Sequence changes in a nanobody against a cold-shock domain protein

The starting design was a 114-residue nanobody modelled against the cold-shock DNA-binding domain protein of Desulfocurvibacter africanus. All structures were computed, and the effect of each replacement was inferred from those predictions rather than measured.

Target sequence: MNPLSMPDHPSQTNIAGKAPKRRGVVVWFHERRGYGFIRDETGEDVFVSWPDILRPGFKTLAQGEQVTFTLKPGEGGRKAAEVVPLQPSAEPPPHTVNS

Starting nanobody: QVQLQESGGGLVQAGGSLRLSCAASGSVSDEDAMGWYRQAPGKQREFVAISDDTIPHYAGSVKGRFTISRDNAKNTVYLQMNSLEPEDTAVYYCNVVYEFILYWGQGTQVTVSA

Predicted structure:
Amino acid sequence: MNPLSMPDHPSQTNIAGKAPKRRGVVVWFHERRGYGFIRDETGEDVFVSWPDILRPGFKTLAQGEQVTFTLKPGEGGRKAAEVVPLQPSAEPPPHTVNS
Amino acid sequence: QVQLQESGGGLVQAGGSLRLSCAASGSVSDEDAMGWYRQAPGKQREFVAISDDTIPHYAGSVKGRFTISRDNAKNTVYLQMNSLEPEDTAVYYCNVVYEFILYWGQGTQVTVSA
């Protein structure tokens, strides 16, 4: 009688698991090129590009802005996703020629 | 596969100037943005400047005093630092953005004496 090792279940990828939210501070963001870096809580700088910024209007970030974000799966943690500013401004987003 | 070599650090009196250089080699091309961060004693590494193909971007604390420039034929970035203050004392790190990651040089010490 050979006891067989049976896999109990396939990998379950459809349960509601979200990448953990992280806090970070924008180190720099080049508005014309649409990318920059966010420093996470461990001191690592994580790449961000404009499609991953969750804000209305121009998708840009300011140096020193505090954000939450997740790490994109399958990228080895190299890119940020779902980037949301922590402190929404009470004023409209600034424009450089707003005078 | 990314190699960065900084030079040009040293000791200078407040109000003085220095010019840093950083040569990139390996897989780096003229389309990979290059720049500078710095780390003062007891502080986190902070952004100084980045140069890509057209428009440089500066930290607010150095704007107007520092100028980044690039010689694409040599894959070399320069940081001209004018009106230096003791608060500019730090190790200055060259960097390149290559495949979404910041790569760092070994750093060069800049010391600004009062």

Numbering runs sequentially along each chain, not by an antibody scheme. The nanobody lay across the target's aromatic strands, with framework Tyr37 and Phe47 on target Val27 and Trp28. CDR2 met target Trp28, His30, Arg32 and Arg33, while CDR3 covered target Phe37, Asp45, Phe47, Arg78 and Lys79. This design was the initial running best, and each variant was made from the running best of the moment.

L102Q replaced a CDR3 leucine that packed on target Phe37 and Asp45. Set against the running best, its predicted binding was far inferior. The glutamine still lay on Phe37 and hydrogen-bonded to Asp45. In this background, the new bond may not have repaid the loss of a nonpolar side chain beside the ring.

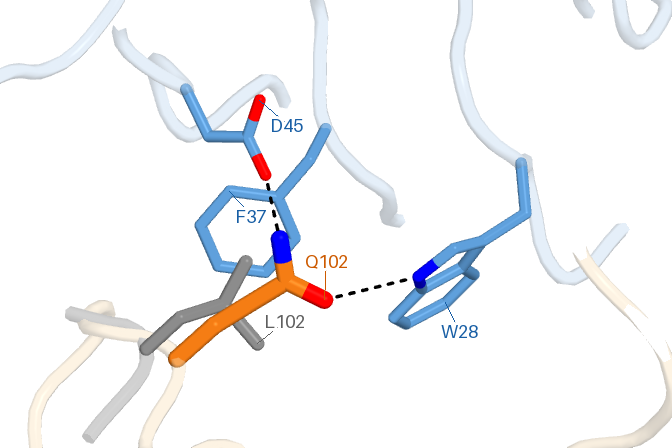
L102Q near target Trp28, Phe37 and Asp45, with the old side chain gray, the new one orange and target residues blue. Dashes in these pictures mark polar contacts in a single prediction; the text follows the consensus of the predictions, so the two can differ.

D52Y+F100Y+L102W changed the CDR2 aspartate paired with target Arg33, the CDR3 phenylalanine on target Phe47 and Lys79, and the leucine on target Phe37. The interface was predicted to become much weaker. No reliable pose emerged. Added bulk may have crowded the site, but no single replacement could be blamed.

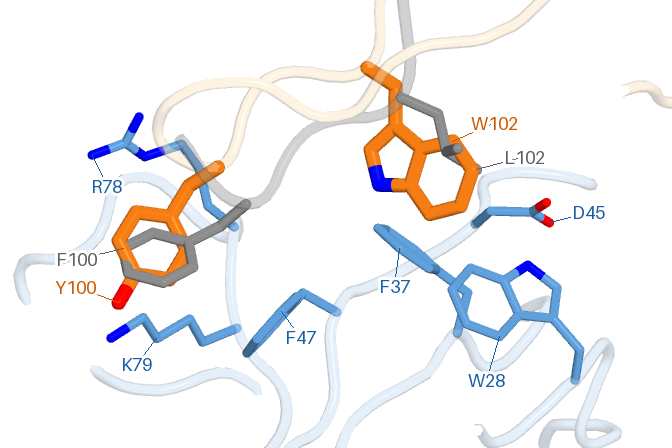
F100Y+L102W laid onto the earlier pose, near target Trp28, Phe37, Phe47 and Arg78.

D52T+T54E+Y58L altered CDR2, where Asp52 paired with target Arg33, Thr54 hydrogen-bonded to target Arg32, and Tyr58 grazed target Gln63. Relative to the running best, it seemed in the model to disfavor complex formation. Thr52 and Glu54 met target His30, and the Leu58 backbone bonded to Gln63. The salt bridge from position 52 and binder Tyr37's hold on target Trp28 were lost, perhaps outweighing those gains.

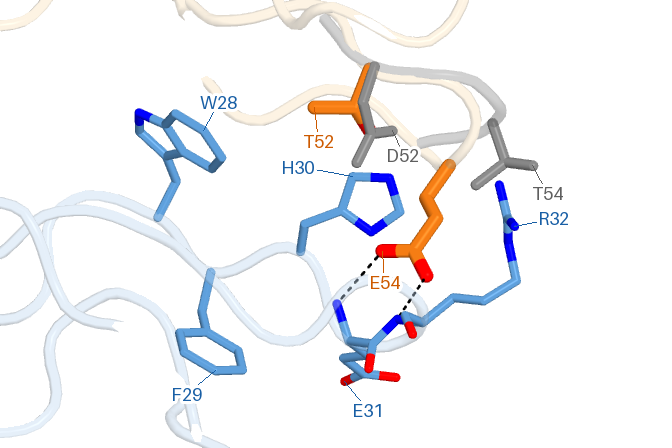
T54E+D52T near target His30, Glu31 and Arg32, with the old binder laid onto the new pose.

H57Q replaced a CDR2 histidine that only brushed target residues Trp28 through Glu31. It made for a worse predicted binder. Gln57 hydrogen-bonded to the backbone of target Phe29, but binder Ile55 lost its backbone bond to target His30, and packing on Trp28 and Arg33 slipped elsewhere. A polar amide apparently suited this aromatic patch poorly.

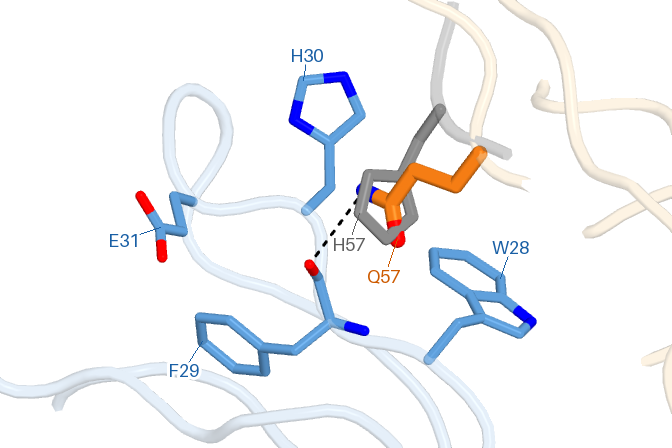
H57Q near target Trp28, Phe29, His30 and Glu31.

D52A cut back the aspartate that packed against target Arg33 and formed a salt bridge with it. Its computed binding proved far inferior to that of the running best. The complex could not be placed with confidence. Alanine offers neither charge nor much packing surface, and the position probably needed at least one of them.

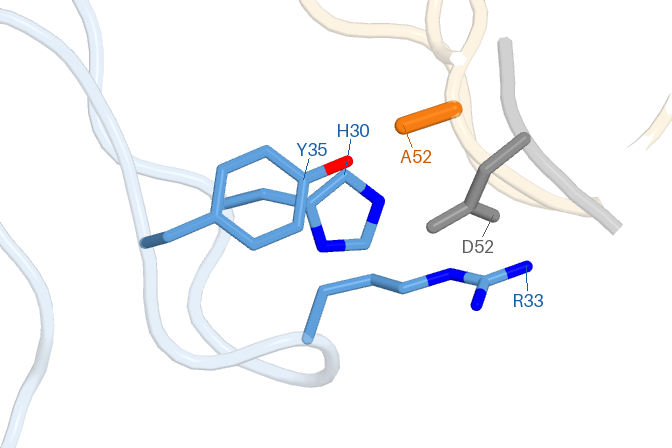
D52A near target His30, Arg33 and Tyr35.

D53G+T54P+L102Q changed the binder residues touching target Arg33, Arg32 and Phe37, respectively. The modelled interface became weaker. Gly53 gave up a salt bridge, Pro54 kept the packing on Arg32 without the hydrogen bond, and Gln102 again bonded to target Asp45. The drop was smaller than with L102Q alone, which the contacts did not explain.

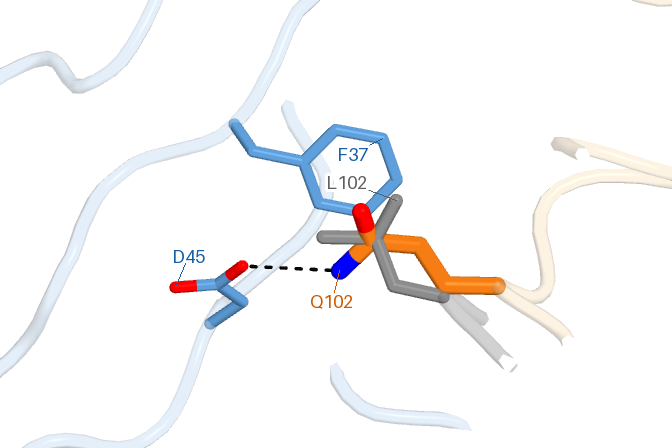
L102Q near target Phe37 and Asp45.

A33H+I50E+L102D replaced a CDR1 alanine barely reaching target Tyr35, a CDR2 isoleucine on target Trp28, and the leucine on target Phe37 and Asp45. The prediction strongly disfavored complex formation. No dependable pose was found. Carboxylates in place of nonpolar groups on aromatic rings were a plausible cause, though their effects were not separated.

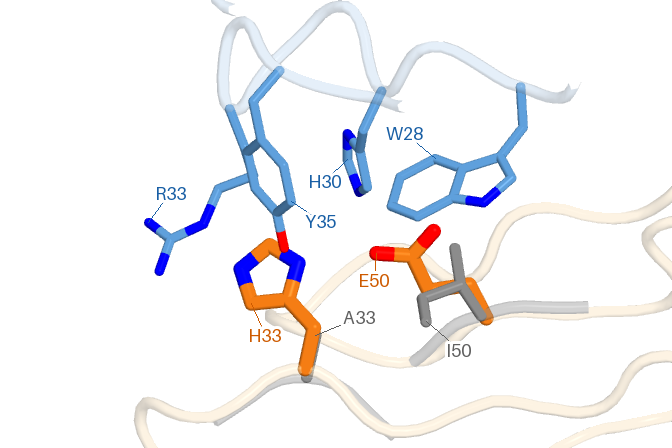
A33H+I50E laid onto the earlier pose, near target Trp28, His30, Arg33 and Tyr35.

L102E changed only the leucine lying on target Phe37 and Asp45. It made for a much worse predicted binder. The pose was uncertain, but a glutamate here would probably be partly buried next to the like charge of Asp45.

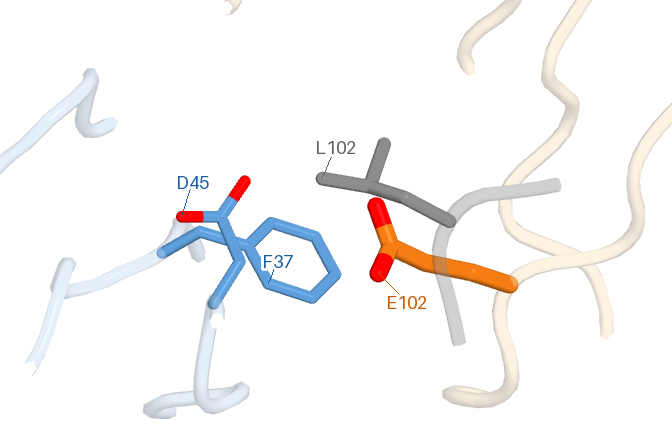
L102E near target Phe37 and Asp45.

H57L returned to the histidine at the edge of target Trp28 and His30. Its predicted binding was superior, and it became the running best. Leu57 packed on both rings and on Val97 in the target's tail. Filling this patch with a nonpolar side chain apparently outweighed losses elsewhere, including the salt bridge from binder Asp53 to target Arg33.

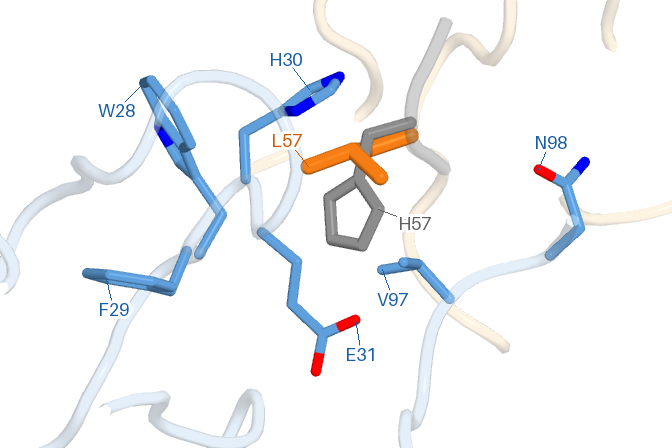
H57L near target Trp28, Phe29, His30 and Val97.

T54V+P56F+Y58R changed a CDR2 stretch in which Thr54 rested on target Arg32, Pro56 had no steady partner, and Tyr58 skimmed target Gln63. The interface was computed to become weaker. The new side chains added no contacts. Binder Asp53 regained its salt bridge, but Ile55 traded its backbone bond to target His30 for packing, so the loop may have shifted unfavorably.

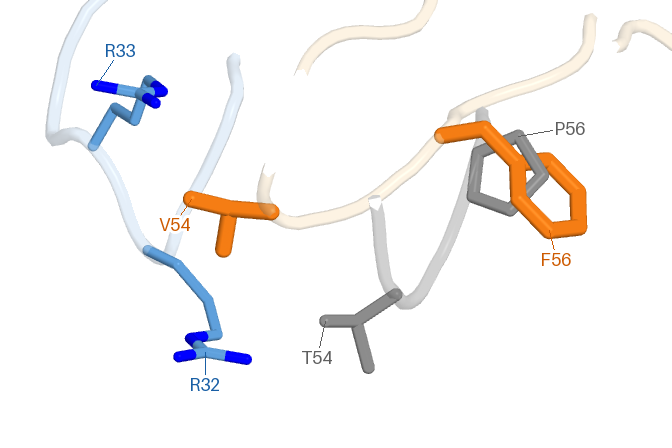
T54V+P56F near target Arg32 and Arg33, with the old binder laid onto the new pose.

L57S replaced the leucine packed on target Trp28, His30 and Val97. In the model, it strongly disfavored complex formation. Ser57 held no steady contact, and the backbone bond from binder Ile55 to His30 disappeared. This supported the idea that position 57 needed nonpolar bulk.

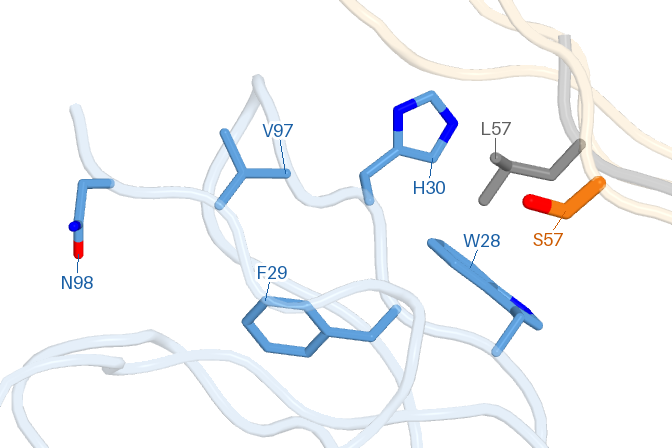
L57S near target Trp28, Phe29, His30 and Val97.

P56T replaced the CDR2 proline, which had no lasting contact with the target. It made for an essentially unchanged predicted binder and was not kept. Thr56 found no partner either. Nearby gains and losses around target His30 and Arg33 seemed to cancel.

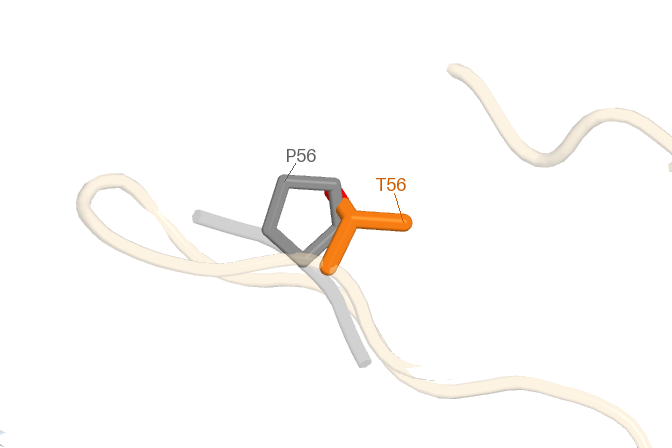
P56T, with no target residue close enough to be drawn.

I55D replaced a CDR2 isoleucine whose backbone hydrogen-bonded to target His30. Its computed binding was superior, so it joined H57L in the running best. Asp55 kept the same bond, and the contacts did not explain the gain. A more polar side chain may have suited the surroundings of target Arg32.

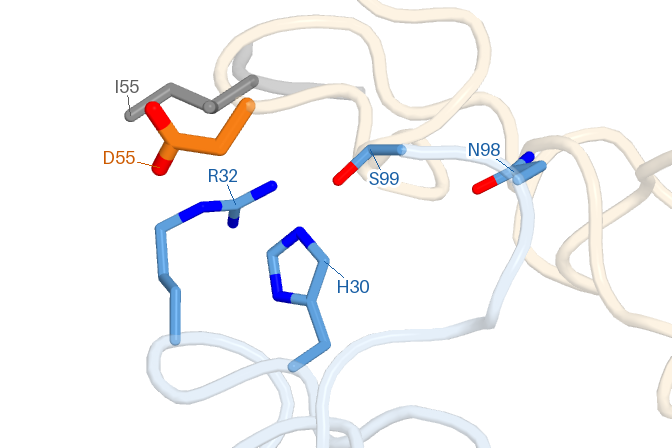
I55D near target His30, Arg32, Asn98 and Ser99.

D32L changed a CDR1 aspartate with no steady target contact. The predicted interface became neither stronger nor weaker, and the replacement was left behind. Leu32 was equally unengaged, as expected for a position outside the interface.

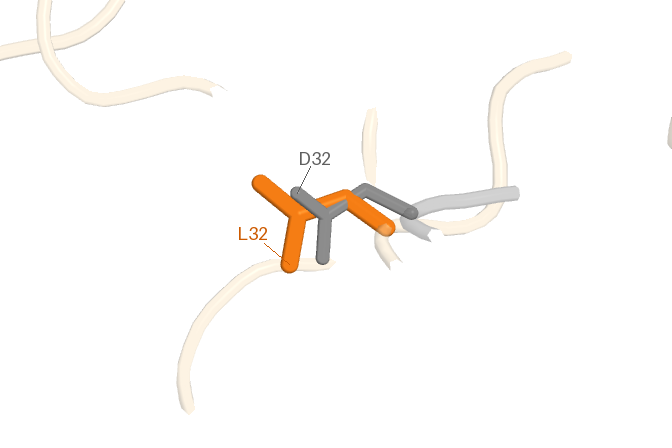
D32L, with no target residue close enough to be drawn.

D55Y replaced the aspartate whose backbone bonded to target His30. It seemed to leave modelled complex formation unaffected, and Asp55 stayed. Tyr55 preserved that bond while packing on target Arg32 and hydrogen-bonding to it. A negative charge was therefore apparently not essential here.

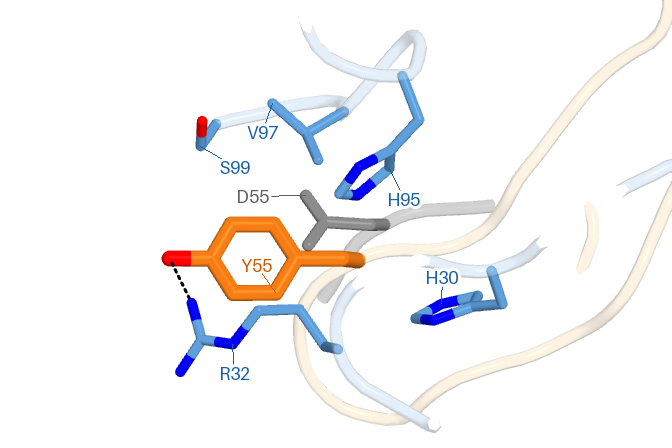
D55Y near target His30, Arg32, His95 and Val97.

D55E lengthened the same aspartate beside target His30 by one carbon. The result was an unchanged predicted binder, and it was not adopted. The backbone bond persisted, although binder Asp52 lost a salt bridge to target Arg32. Position 55 seemed to accept polar groups of quite different sizes.

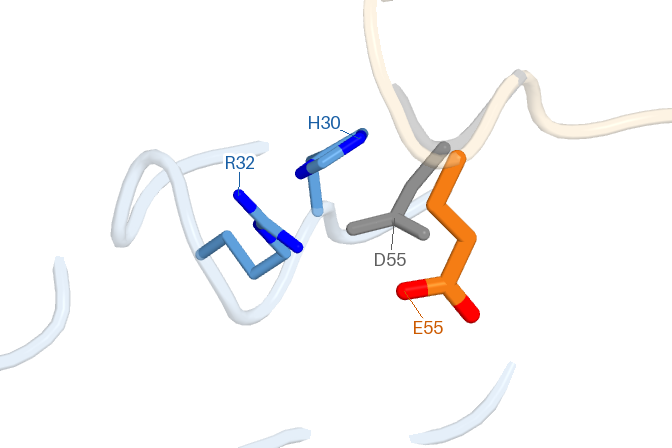
D55E near target His30 and Arg32.

Y58F+I101S+L102M changed Tyr58, whose backbone now bonded to target Gln63, along with Ile101, which grazed target Phe37, and Leu102 on target Phe37 and Asp45. Its predicted binding was indistinguishable from that of the running best, which stood. Met102 packed on target Trp28 and Phe37, while Phe58 and Ser101 made only glancing contact. Methionine's packing may have offset losses such as the bond from binder Tyr37 to Asp45.

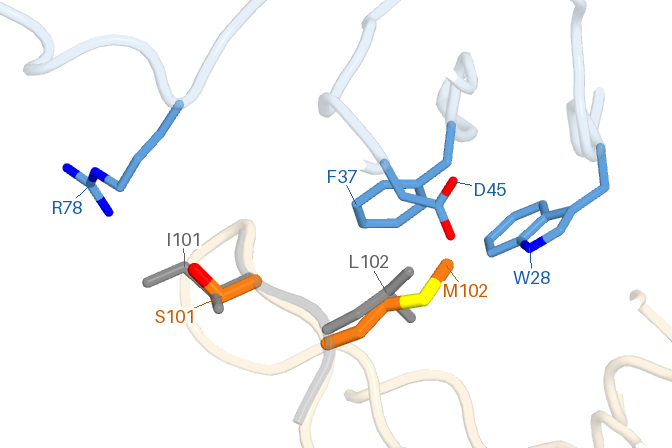
L102M+I101S near target Trp28, Phe37, Asp45 and Arg78.

D52V+E99G+L102Q changed Asp52, then resting on target His30 and paired with target Arg32 and Arg33, together with the unengaged CDR3 Glu99 and the leucine on target Phe37 and Asp45. The interface was predicted to become stronger, and all three replacements were carried forward. Val52 packed on His30 and Arg33, while binder Asp53 resumed its salt bridge to Arg33. Gly99 brushed target Phe47, binder Phe100 gained target Arg78, and Gln102 lay on Phe37 and bonded to Asp45.

Valine may have supplied packing that alanine could not, and glycine may have let CDR3 settle. None of the three could be credited alone. Since L102Q had been harmful by itself in the starting design, it was either tolerated or useful only in this new context.

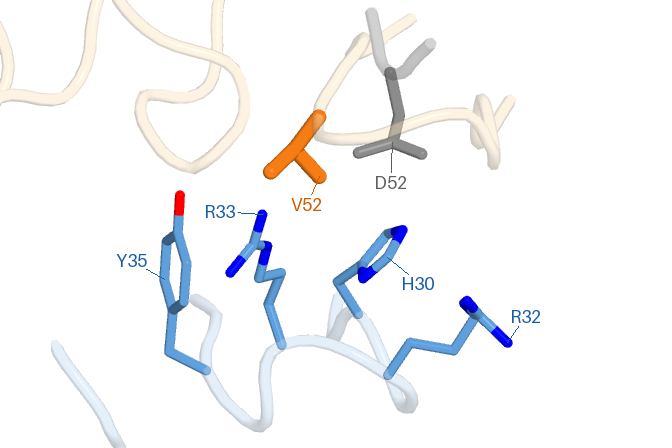
D52V near target His30, Arg32, Arg33 and Tyr35.

D55N+L57G+G99M replaced Asp55, by then touching target His30 and paired with target Arg32, along with Leu57 on target Trp28 and His30, and Gly99 near target Phe47. Relative to the running best, it disfavored predicted complex formation. Asn55 barely reached His30, Gly57 and Met99 held no steady contacts, and binder Phe100 left target Arg78. Given L57S, removing the leucine was a likely contributor, though it was not isolated here.

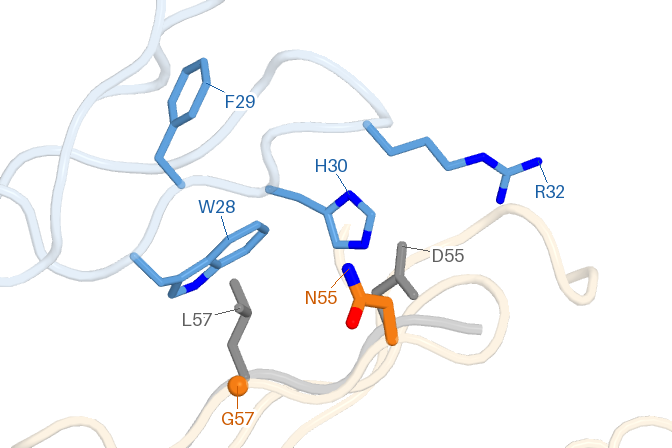
D55N+L57G near target Trp28, Phe29, His30 and Arg32.

The overall best design carried D52V+I55D+H57L+E99G+L102Q. It was predicted to bind far better than the start, with a confidently modelled interface.

Final nanobody: QVQLQESGGGLVQAGGSLRLSCAASGSVSDEDAMGWYRQAPGKQREFVAISVDTDPLYAGSVKGRFTISRDNAKNTVYLQMNSLEPEDTAVYYCNVVYGFIQYWGQGTQVTVSA

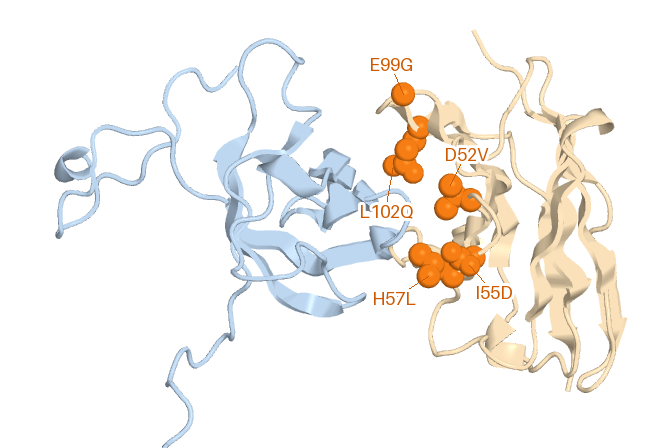
The final complex, with the target pale blue, the binder pale orange and side chains that differ from the start shown as orange spheres.

The predictions favored a binder that covered the target's exposed aromatic rings with largely nonpolar side chains. Binder Tyr37, Phe47, Ile50 and Leu57 surrounded target Trp28, binder Val97 and Gln102 covered target Phe37, and binder Phe100 lay on target Phe47, Arg78 and Lys79. Several of these binder positions were never varied alone. The clearest preference was for leucine at 57, against target Trp28 and His30, where small or polar residues fared worse.

At the target's Arg32 and Arg33 loop, the favored arrangement combined packing from binder Val52, a salt bridge from Asp53, and a backbone bond from position 55 to target His30. Aspartate, glutamate and tyrosine served about equally at 55. Position 102 favored an uncharged side chain on target Phe37: leucine worked, methionine appeared tolerated, and glutamine depended on context. The predictions argued against an acid at 102 beside target Asp45, alanine at 52, and loss of nonpolar bulk at 57, while single replacements at the non-contacting positions 32 and 56 brought no gain.